# Mutating a minibinder against a metal-dependent phosphohydrolase

The target, a metal-dependent phosphohydrolase from a Syntrophobacteraceae bacterium: MRFGRILVNMFEEMDNLVVINIVEHEIDKNLPMMIPSRQQCLSLMATHQMPVHIRAHSRYVAGIAVGLSKTLNRHGAGLNMELVEAGGLLHDIAKAHCLRTGESHALIGGQMVRRMGYPQVASIVEDHVNIADSDLQSPLTESLLVNYADKRVKHTEVVSLEERFGDLVERYGVTSQRRVRLNQYLSLFARLEEMIFAGLDIQPRDIVVWAKVIAQPADPVFALAGS

The starting design, an 81-residue minibinder: SSSAAARALAQALYDEFIRAASDFQDFYELISGDSDDDDDAELYAFARSMFSSMFDDFEALGPDVSEEFSEEMLEIIDRFR

This is the structural model for those sequences.
């Protein structure tokens, strides 16, 4: 919305290509706000009609990821807590749409968030499902914290990694191949957990204290009135 | 009235359906990796059966309270063809 007024005046006097180039240059310089605030994230979740329990899940994930990041930052990790919070809140923004289409909610959600103008958050959203050995190197990243927190929350319940993956094995581990894959991912996330808690005075079970730090809006009308 | 209680139950069954669908999607995306799952047809048949059973329980509440969510639930089930 800020961009249109300058463009109109210059269009009347200059070549379209020159005007477009000038506007694009100004946009790049004027995008220092590449991380949405908590309130902006809550508004985006509501306007994209995320189901109530998915919104609640995302608040739990964000609260835990932020709490871990704050703790790690006291030990010099240098994590961007605004980025961690936005990534946690928005990681499932495409979930309801993709339940209907079968598309990857991580990829579609990343595309949505990138089009909103938040490429750093989009990368977290794209990366929040899978993990590889190459990801398990120092330093810890915002993406890793959000991905880990997401695996510690089943709906709106804080669970151990073993409980989270054990439930998946029981429900969907119908072949030995699928059971092997799930156990491989459990192992990778367990190594990530060891990296996160190395040198901290808290245990993995203690993260439950952060699950409800981000308050549920009492009423959609109330939440919108606050913005 | 009995209408308010029926709508609350319909909402609860819809929420359970969406939670189960979300769990399945998380599982599926986690294990799919680079695509090429030979067993996708069997897994889709399992998912279709499970979600259809949940939808039948939901639809049994009657059209007056179930119509609001039925189109979305059927759309989700249909993707497992």
């Amino acid at each position: 919305m800020r961009f249109g007024r300058i463009l109109v005046n210059m269009f009347e006097e200059m070549d379209n290509l020159v005007v477009i180039n000038i506007v694009e240059h100004e946009i790049d310089k004027n995008l220092p706000m590449m991380i949405p605030s908590r309130q902006q994230c809550l508004s985006l979740m509501a306007t994209h009609q995320m189901p109530v329990h998915i919104r609640a899940h995302s608040r739990y994930v964000a609260g835990i990821a932020v709490g871990l990041s704050k703790t790690l930052n006291r030990h010099g990790a240098g994590l961007n807590m605004e980025l961690v919070e936005a990534g946690g809140l928005l990681h499932d923004i495409a979930k309801a749409h993709c339940l209907r289409t079968g598309e990857s909610h991580a990829l579609i959600g990343g595309q949505m968030v990138r089009r909103m103008g938040y490429p750093q958050v989009a990368s977290i959203v794209e990366d929040h499902v899978n993990i590889a050995d190459s990801d398990l190197q120092s330093p810890l990243t915002e993406s890793l914290l959000v991905n880990y927190a997401d695996k510690r929350v089943k709906h709106t319940e804080v669970v151990s990694l073993e409980e989270r993956f054990g439930d998946l094995v029981e429900r969907y581990g119908v072949t030995s191949q699928r059971r092997v894959r799930l156990n491989q991912y459990l192992s990778l996330f367990a190594r990530l957990e060891e990296m996160i808690f190395a040198g901290l005075d808290i245990q993995p079970r203690d993260i439950v204290v952060w699950a409800k730090v981000i308050a549920q809006p009492a009423d959609p009308v109330f939440a919108l009135a606050g913005s | 009235s009995s209408s308010a209680a029926a709508r609350a139950l319909a909402q609860a069954l819809y929420d359970e359906f969406i939670r189960a669908a979300s769990d399945f999607q998380d599982f599926y995306e986690l294990i799919s990796g680079d695509s090429d799952d030979d067993d996708d047809a069997e897994l889709y048949a399992f998912a279709r059966s499970m979600f259809s059973s949940m939808f039948d329980d939901f639809e049994a509440l009657g059209p007056d309270v179930s119509e609001e969510f039925s189109e979305e639930m059927l759309e989700i089930i249909d993707r497992f063809r």

In the starting model, the binder's first helix lay across a largely helical site on the target. That site offered nonpolar surface at Leu99, Phe165, Tyr172 and Leu182, positive charge at Lys95 and Arg164, and hydrogen-bonding groups around Ser104 and His105. The second helix reached target Tyr172 and Arg178, while the third sat against target Leu99 and Arg100. Pro51, His53 and all residues numbered above 81 belong to the target; the others named here are the binder's.

Every structure and binding outcome below was predicted by computer, and none was measured. At each step a script mutated the best design so far, called the template.

1. Glu75Gln left predicted binding essentially unchanged, and the template was kept. Glu75, in the third helix, had formed a salt bridge with target Arg100, which the neutral glutamine only grazed. That charge pair seemed dispensable, perhaps because binder Glu72 also paired with Arg100.

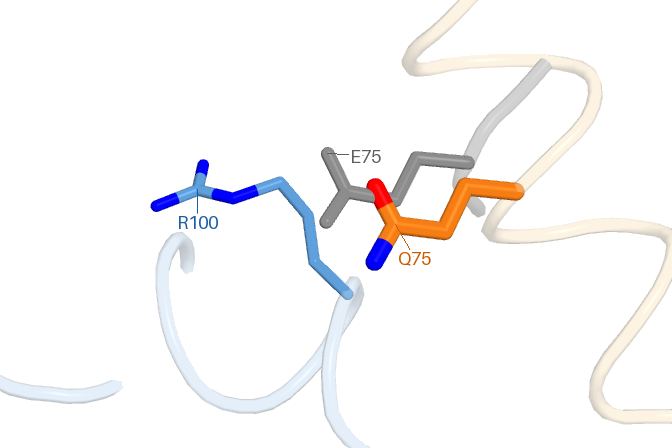
Glu75Gln beside target Arg100, with the old side chain in gray, the new one in orange and target residues in blue. Throughout, dashed lines are the polar contacts of just the one model drawn; the description keeps to bonds found in a majority of the models.

2. Phe24Tyr + Glu29Asp + Glu75Ala was disfavored by the calculation. Tyr24 kept the contact with target Tyr172, while Ala75 let go of Arg100. Glu29, in the first helix, had hydrogen-bonded to target Ser104 and to both the side chain and backbone of His105. Aspartate, one carbon shorter, kept only the His105 side-chain bond and leaned against Val129. Lost reach is a plausible cause, though the mutations were not separated.

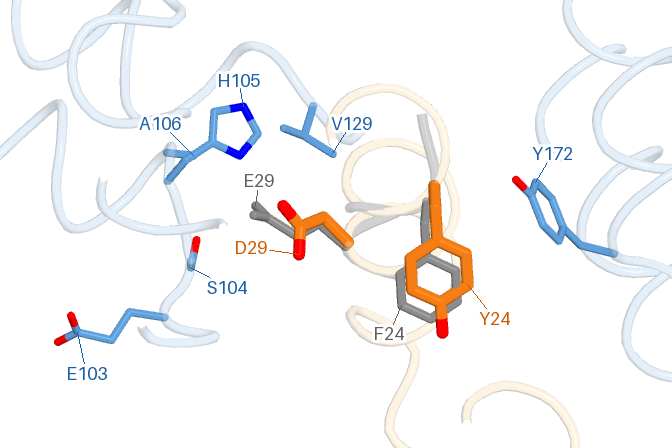
Glu29Asp and Phe24Tyr, with target Ser104, His105, Val129 and Tyr172.

3. Phe24Tyr + Gln25Lys + Leu43Ile was predicted to bind more weakly. The mutated residues actually added contacts: a backbone hydrogen bond from Tyr24 to target Tyr172, a bond from Lys25 to the Gly102 backbone, and packing of Ile43 against Val174. Elsewhere, binder Asp39 lost its bond to Arg178 and Arg79 shifted its backbone bonding. The contacts gave no clear explanation.

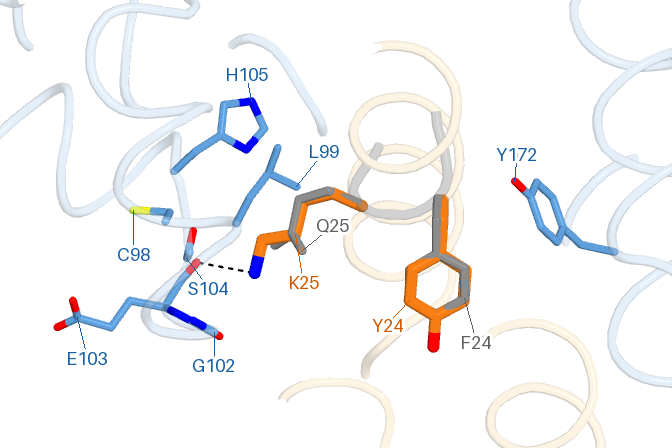
Gln25Lys and Phe24Tyr, with target Leu99, Gly102, Glu103 and Tyr172.

4. Arg19Leu brought a predicted gain and became the template. Both side chains rested against target His53 and His155, so leucine filled the same spot with a compact, uncharged group. It probably suited the histidine rings better than a long, charged arginine did. Binder Asp15 also gained a hydrogen bond to His53, and Glu29 one to the Ala106 backbone, although Ile18 lost touch with His53.

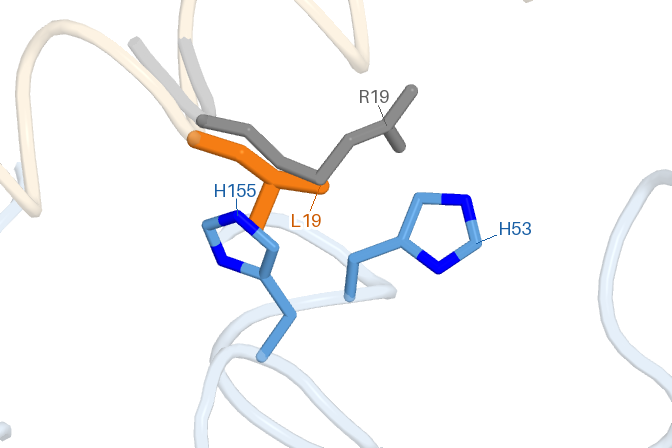
Arg19Leu beside target His53 and His155.

5. Asp23Leu + Glu29Asp + Ser35Met gave a predicted loss. In the template, Asp23 formed a salt bridge with target Arg164, which leucine replaced with only glancing contacts. Asp29 again fell short, giving up the bonds to Ser104 and to the His105 and Ala106 backbone. Met35, in a loop, found no lasting partner. Either polar loss could have mattered.

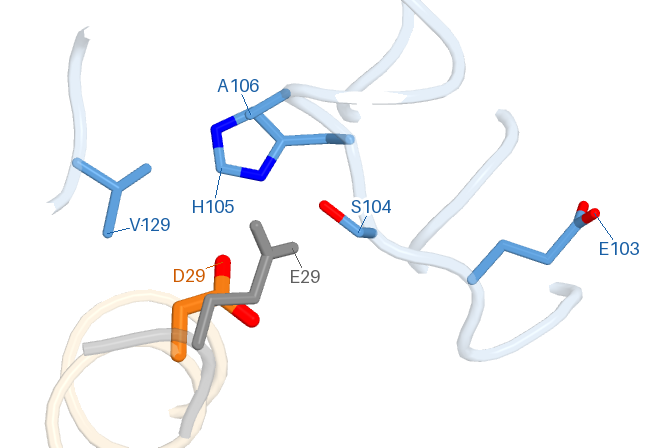
Glu29Asp near target Ser104, His105 and Ala106.

6. Phe27Gln + Glu42Asp + Ile76Glu was strongly disfavored, and no reliable bound structure emerged. Phe27 had nestled among target Tyr172, Arg178 and Leu182, and Ile76 had lain against Leu99 and Arg100, whereas Glu42 was peripheral. Making two hydrophobic contact residues polar at once likely did the damage, but their shares are unknown.

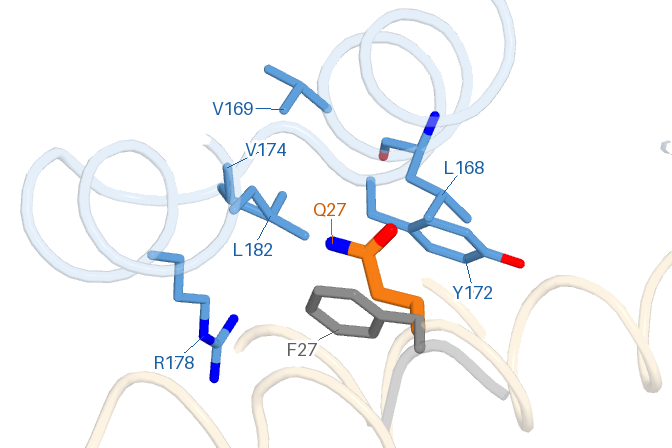
Phe27Gln, with target Leu168, Tyr172, Arg178 and Leu182.

7. With Asp23Thr, the design was predicted to bind more weakly. Threonine gave up the salt bridge to target Arg164 and merely brushed His155 and Leu168; binder Asp39 also lost a salt bridge to Arg178. Although Asp23 sat near the like-charged target Asp167, this single mutation suggested that the attraction to Arg164 outweighed that repulsion.

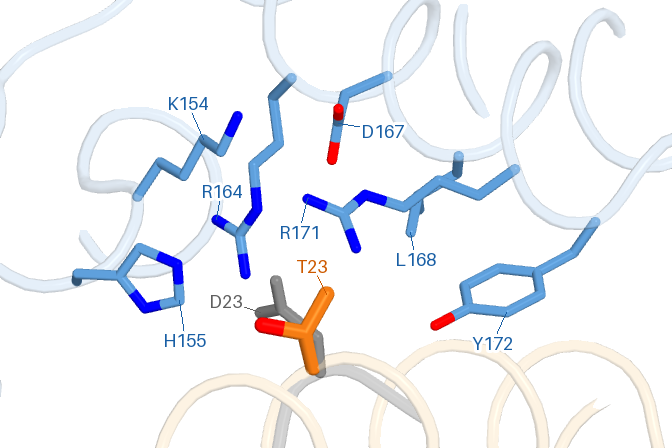
Asp23Thr near target His155, Arg164, Asp167 and Leu168.

8. Ser2Pro made no real difference to the prediction and was not kept. Neither residue, at the binder's N-terminal tip, held any contact with the target. A salt bridge appeared between binder Glu42 and target Arg178, and Glu29 lost its Ala106 bond, with no net effect.

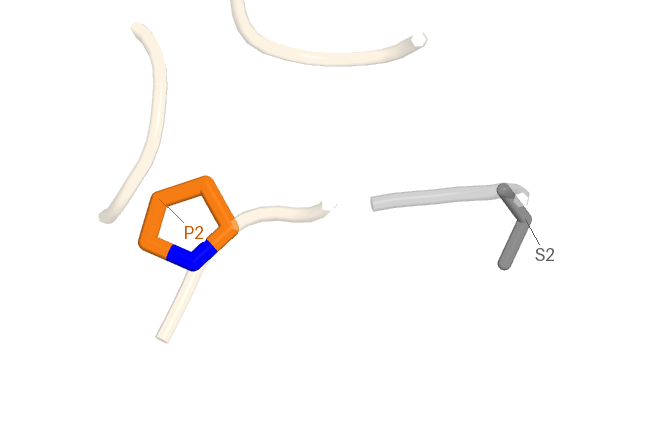
Ser2Pro, with the old binder superposed on the new pose and no target residue close enough to show.

9. For Leu9Met, the calculation showed no preference, so the template stayed. This was a swap of similar hydrophobic side chains early in the first helix, and neither engaged the target consistently.

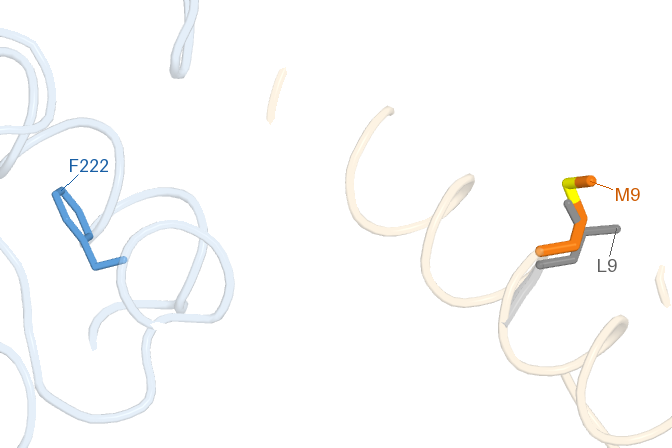
Leu9Met, with target Phe222.

10. Gln25His + Leu61Val + Glu75Gln was favored by the calculation and became the template. Gln25 had touched target Lys95 and Leu99 and bonded to the Glu103 backbone. His25 kept all of that, added packing against Cys98 and His105, and hydrogen-bonded to His105. A flat ring with polar nitrogens seems well suited to this partly greasy, partly polar spot. Val61 was away from the target, and Gln75 had been neutral in step 1, so His25 was the likeliest contributor, though it was never tested alone. Binder Phe27 also gained contact with target Leu168, and Ile31 with Arg181.

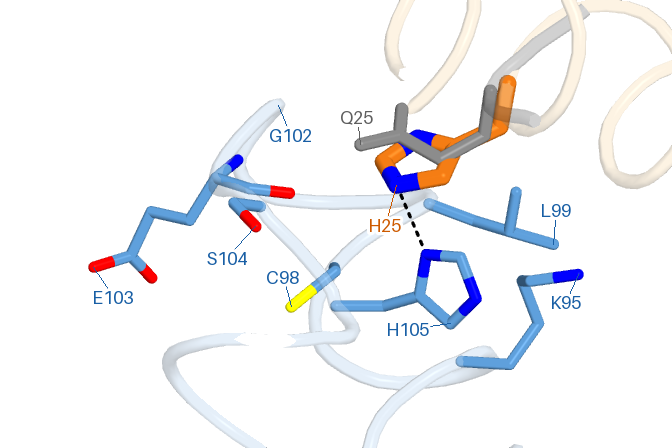
Gln25His among target Lys95, Cys98, Leu99, Glu103 and His105.

11. Leu19Tyr produced a predicted loss. Tyrosine stayed against target His155 but lost His53, while binder Ile18 came off Pro51 and Phe27 off Leu168. The larger ring may have fitted poorly between the histidines and nudged the helix.

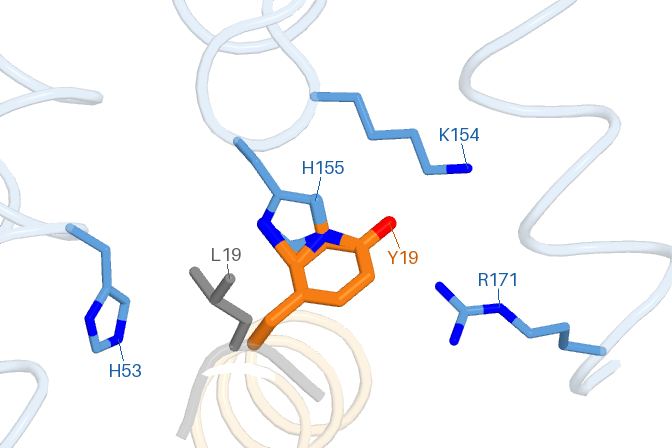
Leu19Tyr near target His53 and His155.

12. Leu19Ile + Ala21Ser + Glu72Asp came out about level in the calculation and was not adopted. Ile19 touched both target histidines, Ser21 remained against Leu99, and Asp72 kept the salt bridge to Arg100 despite losing some packing. Position 19 appeared to accept either branched aliphatic side chain.

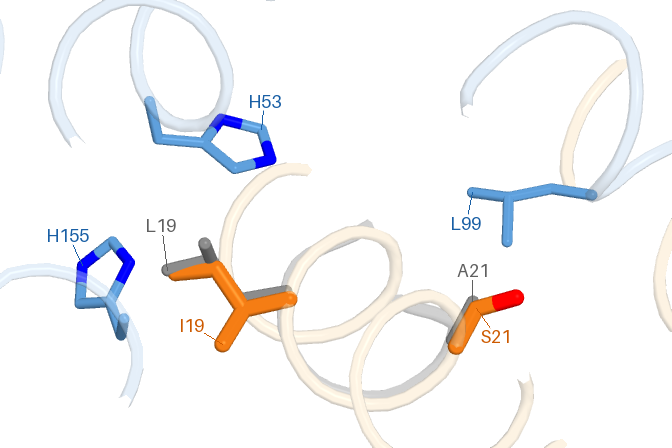
Leu19Ile and Ala21Ser, with target His53, Leu99 and His155.

13. Asp36Ala had little effect on predicted binding, leaving the template in place. This loop aspartate had only skimmed target Arg178, and alanine made no lasting contact. Its charge apparently contributed little.

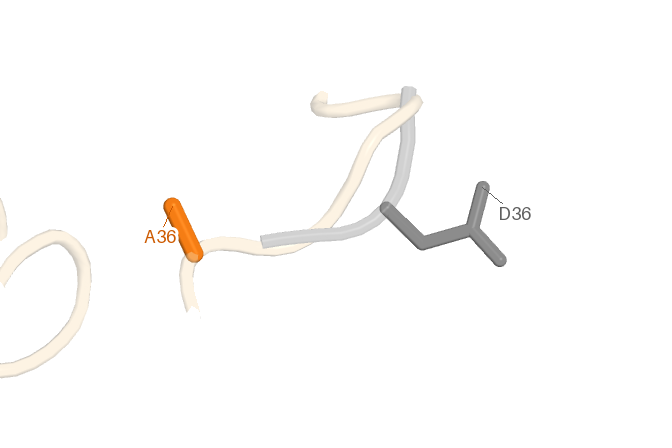
Asp36Ala, with the old binder overlaid on the new pose and no target residue within drawing range.

14. Ile31Met was neither favored nor disfavored, and Ile31 stayed. Methionine still lay against target Arg181 and Leu182, but lost the Arg178 contact and a backbone hydrogen bond to Arg181. This end of the first helix seemed tolerant of a different hydrophobic shape.

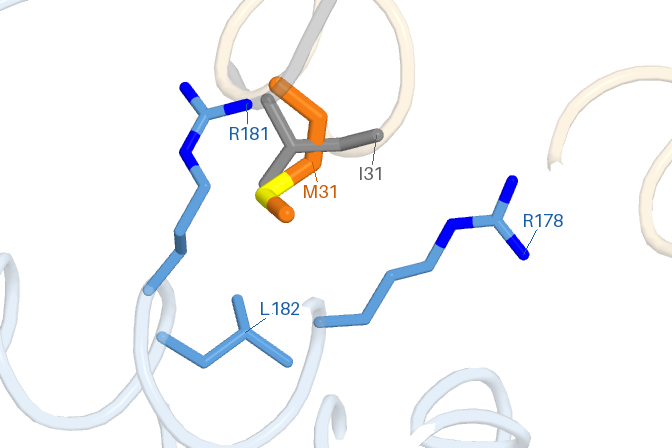
Ile31Met beside target Arg178, Arg181 and Leu182.

15. Asp23Thr, now on the His25 template, was again predicted to bind more weakly. Here Asp23 had both the salt bridge to target Arg164 and a hydrogen bond to Tyr172, and threonine kept neither. The same result in a second background strengthened the case for a carboxylate.

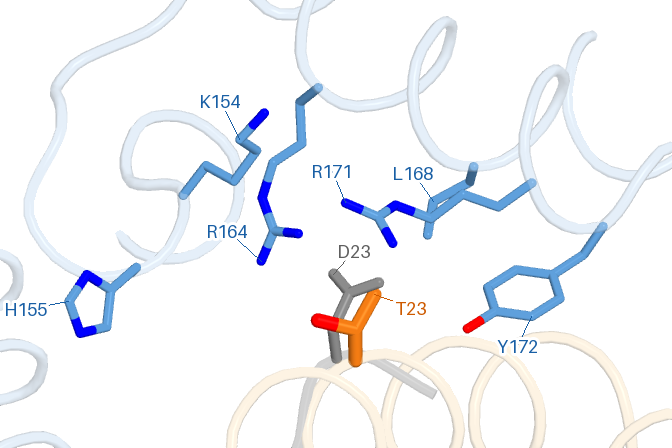
Asp23Thr near target Arg164, Leu168, Arg171 and Tyr172.

16. The calculation disfavored Ile18Leu + Asp23Ala + Glu29His. Leu18 preserved the contact with target Pro51, but Ala23 lost the bonds to Arg164 and Tyr172. His29 bonded to the Gly102 and Glu103 backbone in place of Glu29's partners, Ser104, His105 and Ala106. Removing Asp23 had already been costly alone, so the effect of His29 remained uncertain.

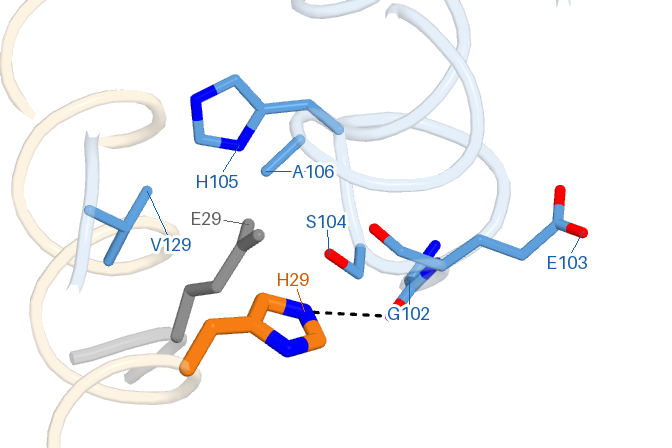
Glu29His beside the target stretch from Gly102 to Ala106.

17. Ile18Leu + Leu30Ala + Arg79Glu led to a large predicted loss. Leu18 again held target Pro51. Leu30 had filled the space among target Val129, Phe165 and Tyr185, whereas alanine reached only Tyr185. Glu79 lost the arginine's packing against Leu99 and its hydrogen bond to that residue's backbone, which a carboxylate cannot donate. An underfilled hydrophobic patch and a missing donor could both have contributed.

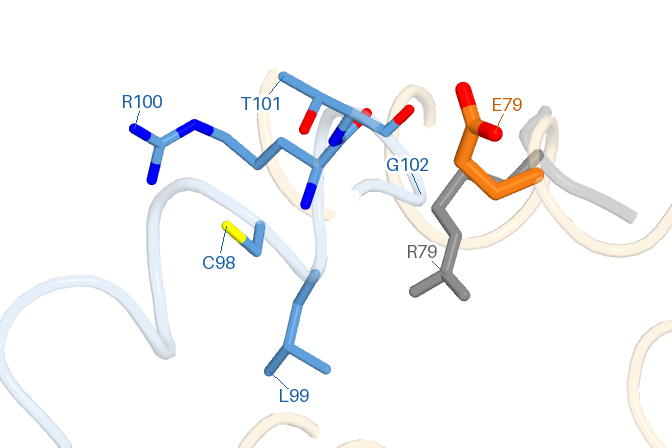
Arg79Glu beside target Leu99, Arg100, Thr101 and Gly102.

The best design was the template from step 10, carrying Arg19Leu + Gln25His + Leu61Val + Glu75Gln. It was predicted to bind more tightly than the start, with a confidently modelled interface.

Its sequence: SSSAAARALAQALYDEFILAASDFHDFYELISGDSDDDDDAELYAFARSMFSSMFDDFEAVGPDVSEEFSEEMLQIIDRFR

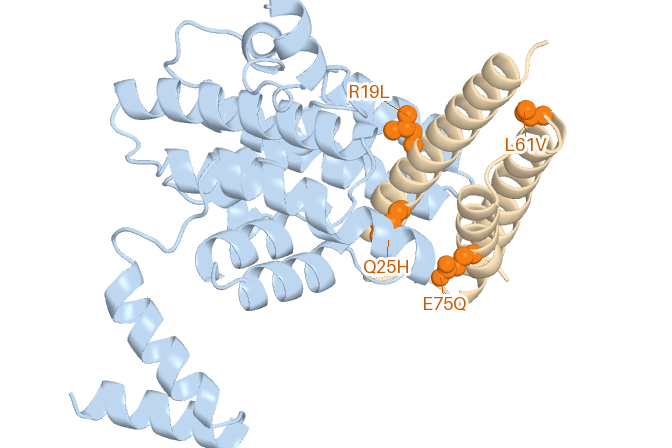
The final complex, with the target in pale blue, the binder in pale orange and the side chains that differ from the start as orange spheres.

For this target, the predictions favor a first helix that mixes hydrophobic and polar contacts. Single mutations gave the firmest lessons. Position 19 did best with a medium aliphatic side chain against target His53 and His155: leucine beat arginine and tyrosine, and isoleucine appeared comparable. Position 23 favored aspartate, within reach of target Arg164.

Combined mutations point more tentatively to histidine at 25, beside target Leu99 and His105, and a full-length glutamate at 29 for Ser104, His105 and the Ala106 backbone. They also support bulky hydrophobic residues at 27, facing Tyr172 and Leu182, and at 30, facing Val129, Phe165 and Tyr185. In the third helix, they favor keeping Ile76 against Leu99 and Arg79 as a donor to the target backbone.

Positions 2, 9, 31, 36 and 75 tolerated the single substitutions tried. The changes to avoid, by these predictions, are removing the charge at 23, shortening Glu29, and above all shrinking the hydrophobic contact residues or making them polar, as both large losses involved such a change.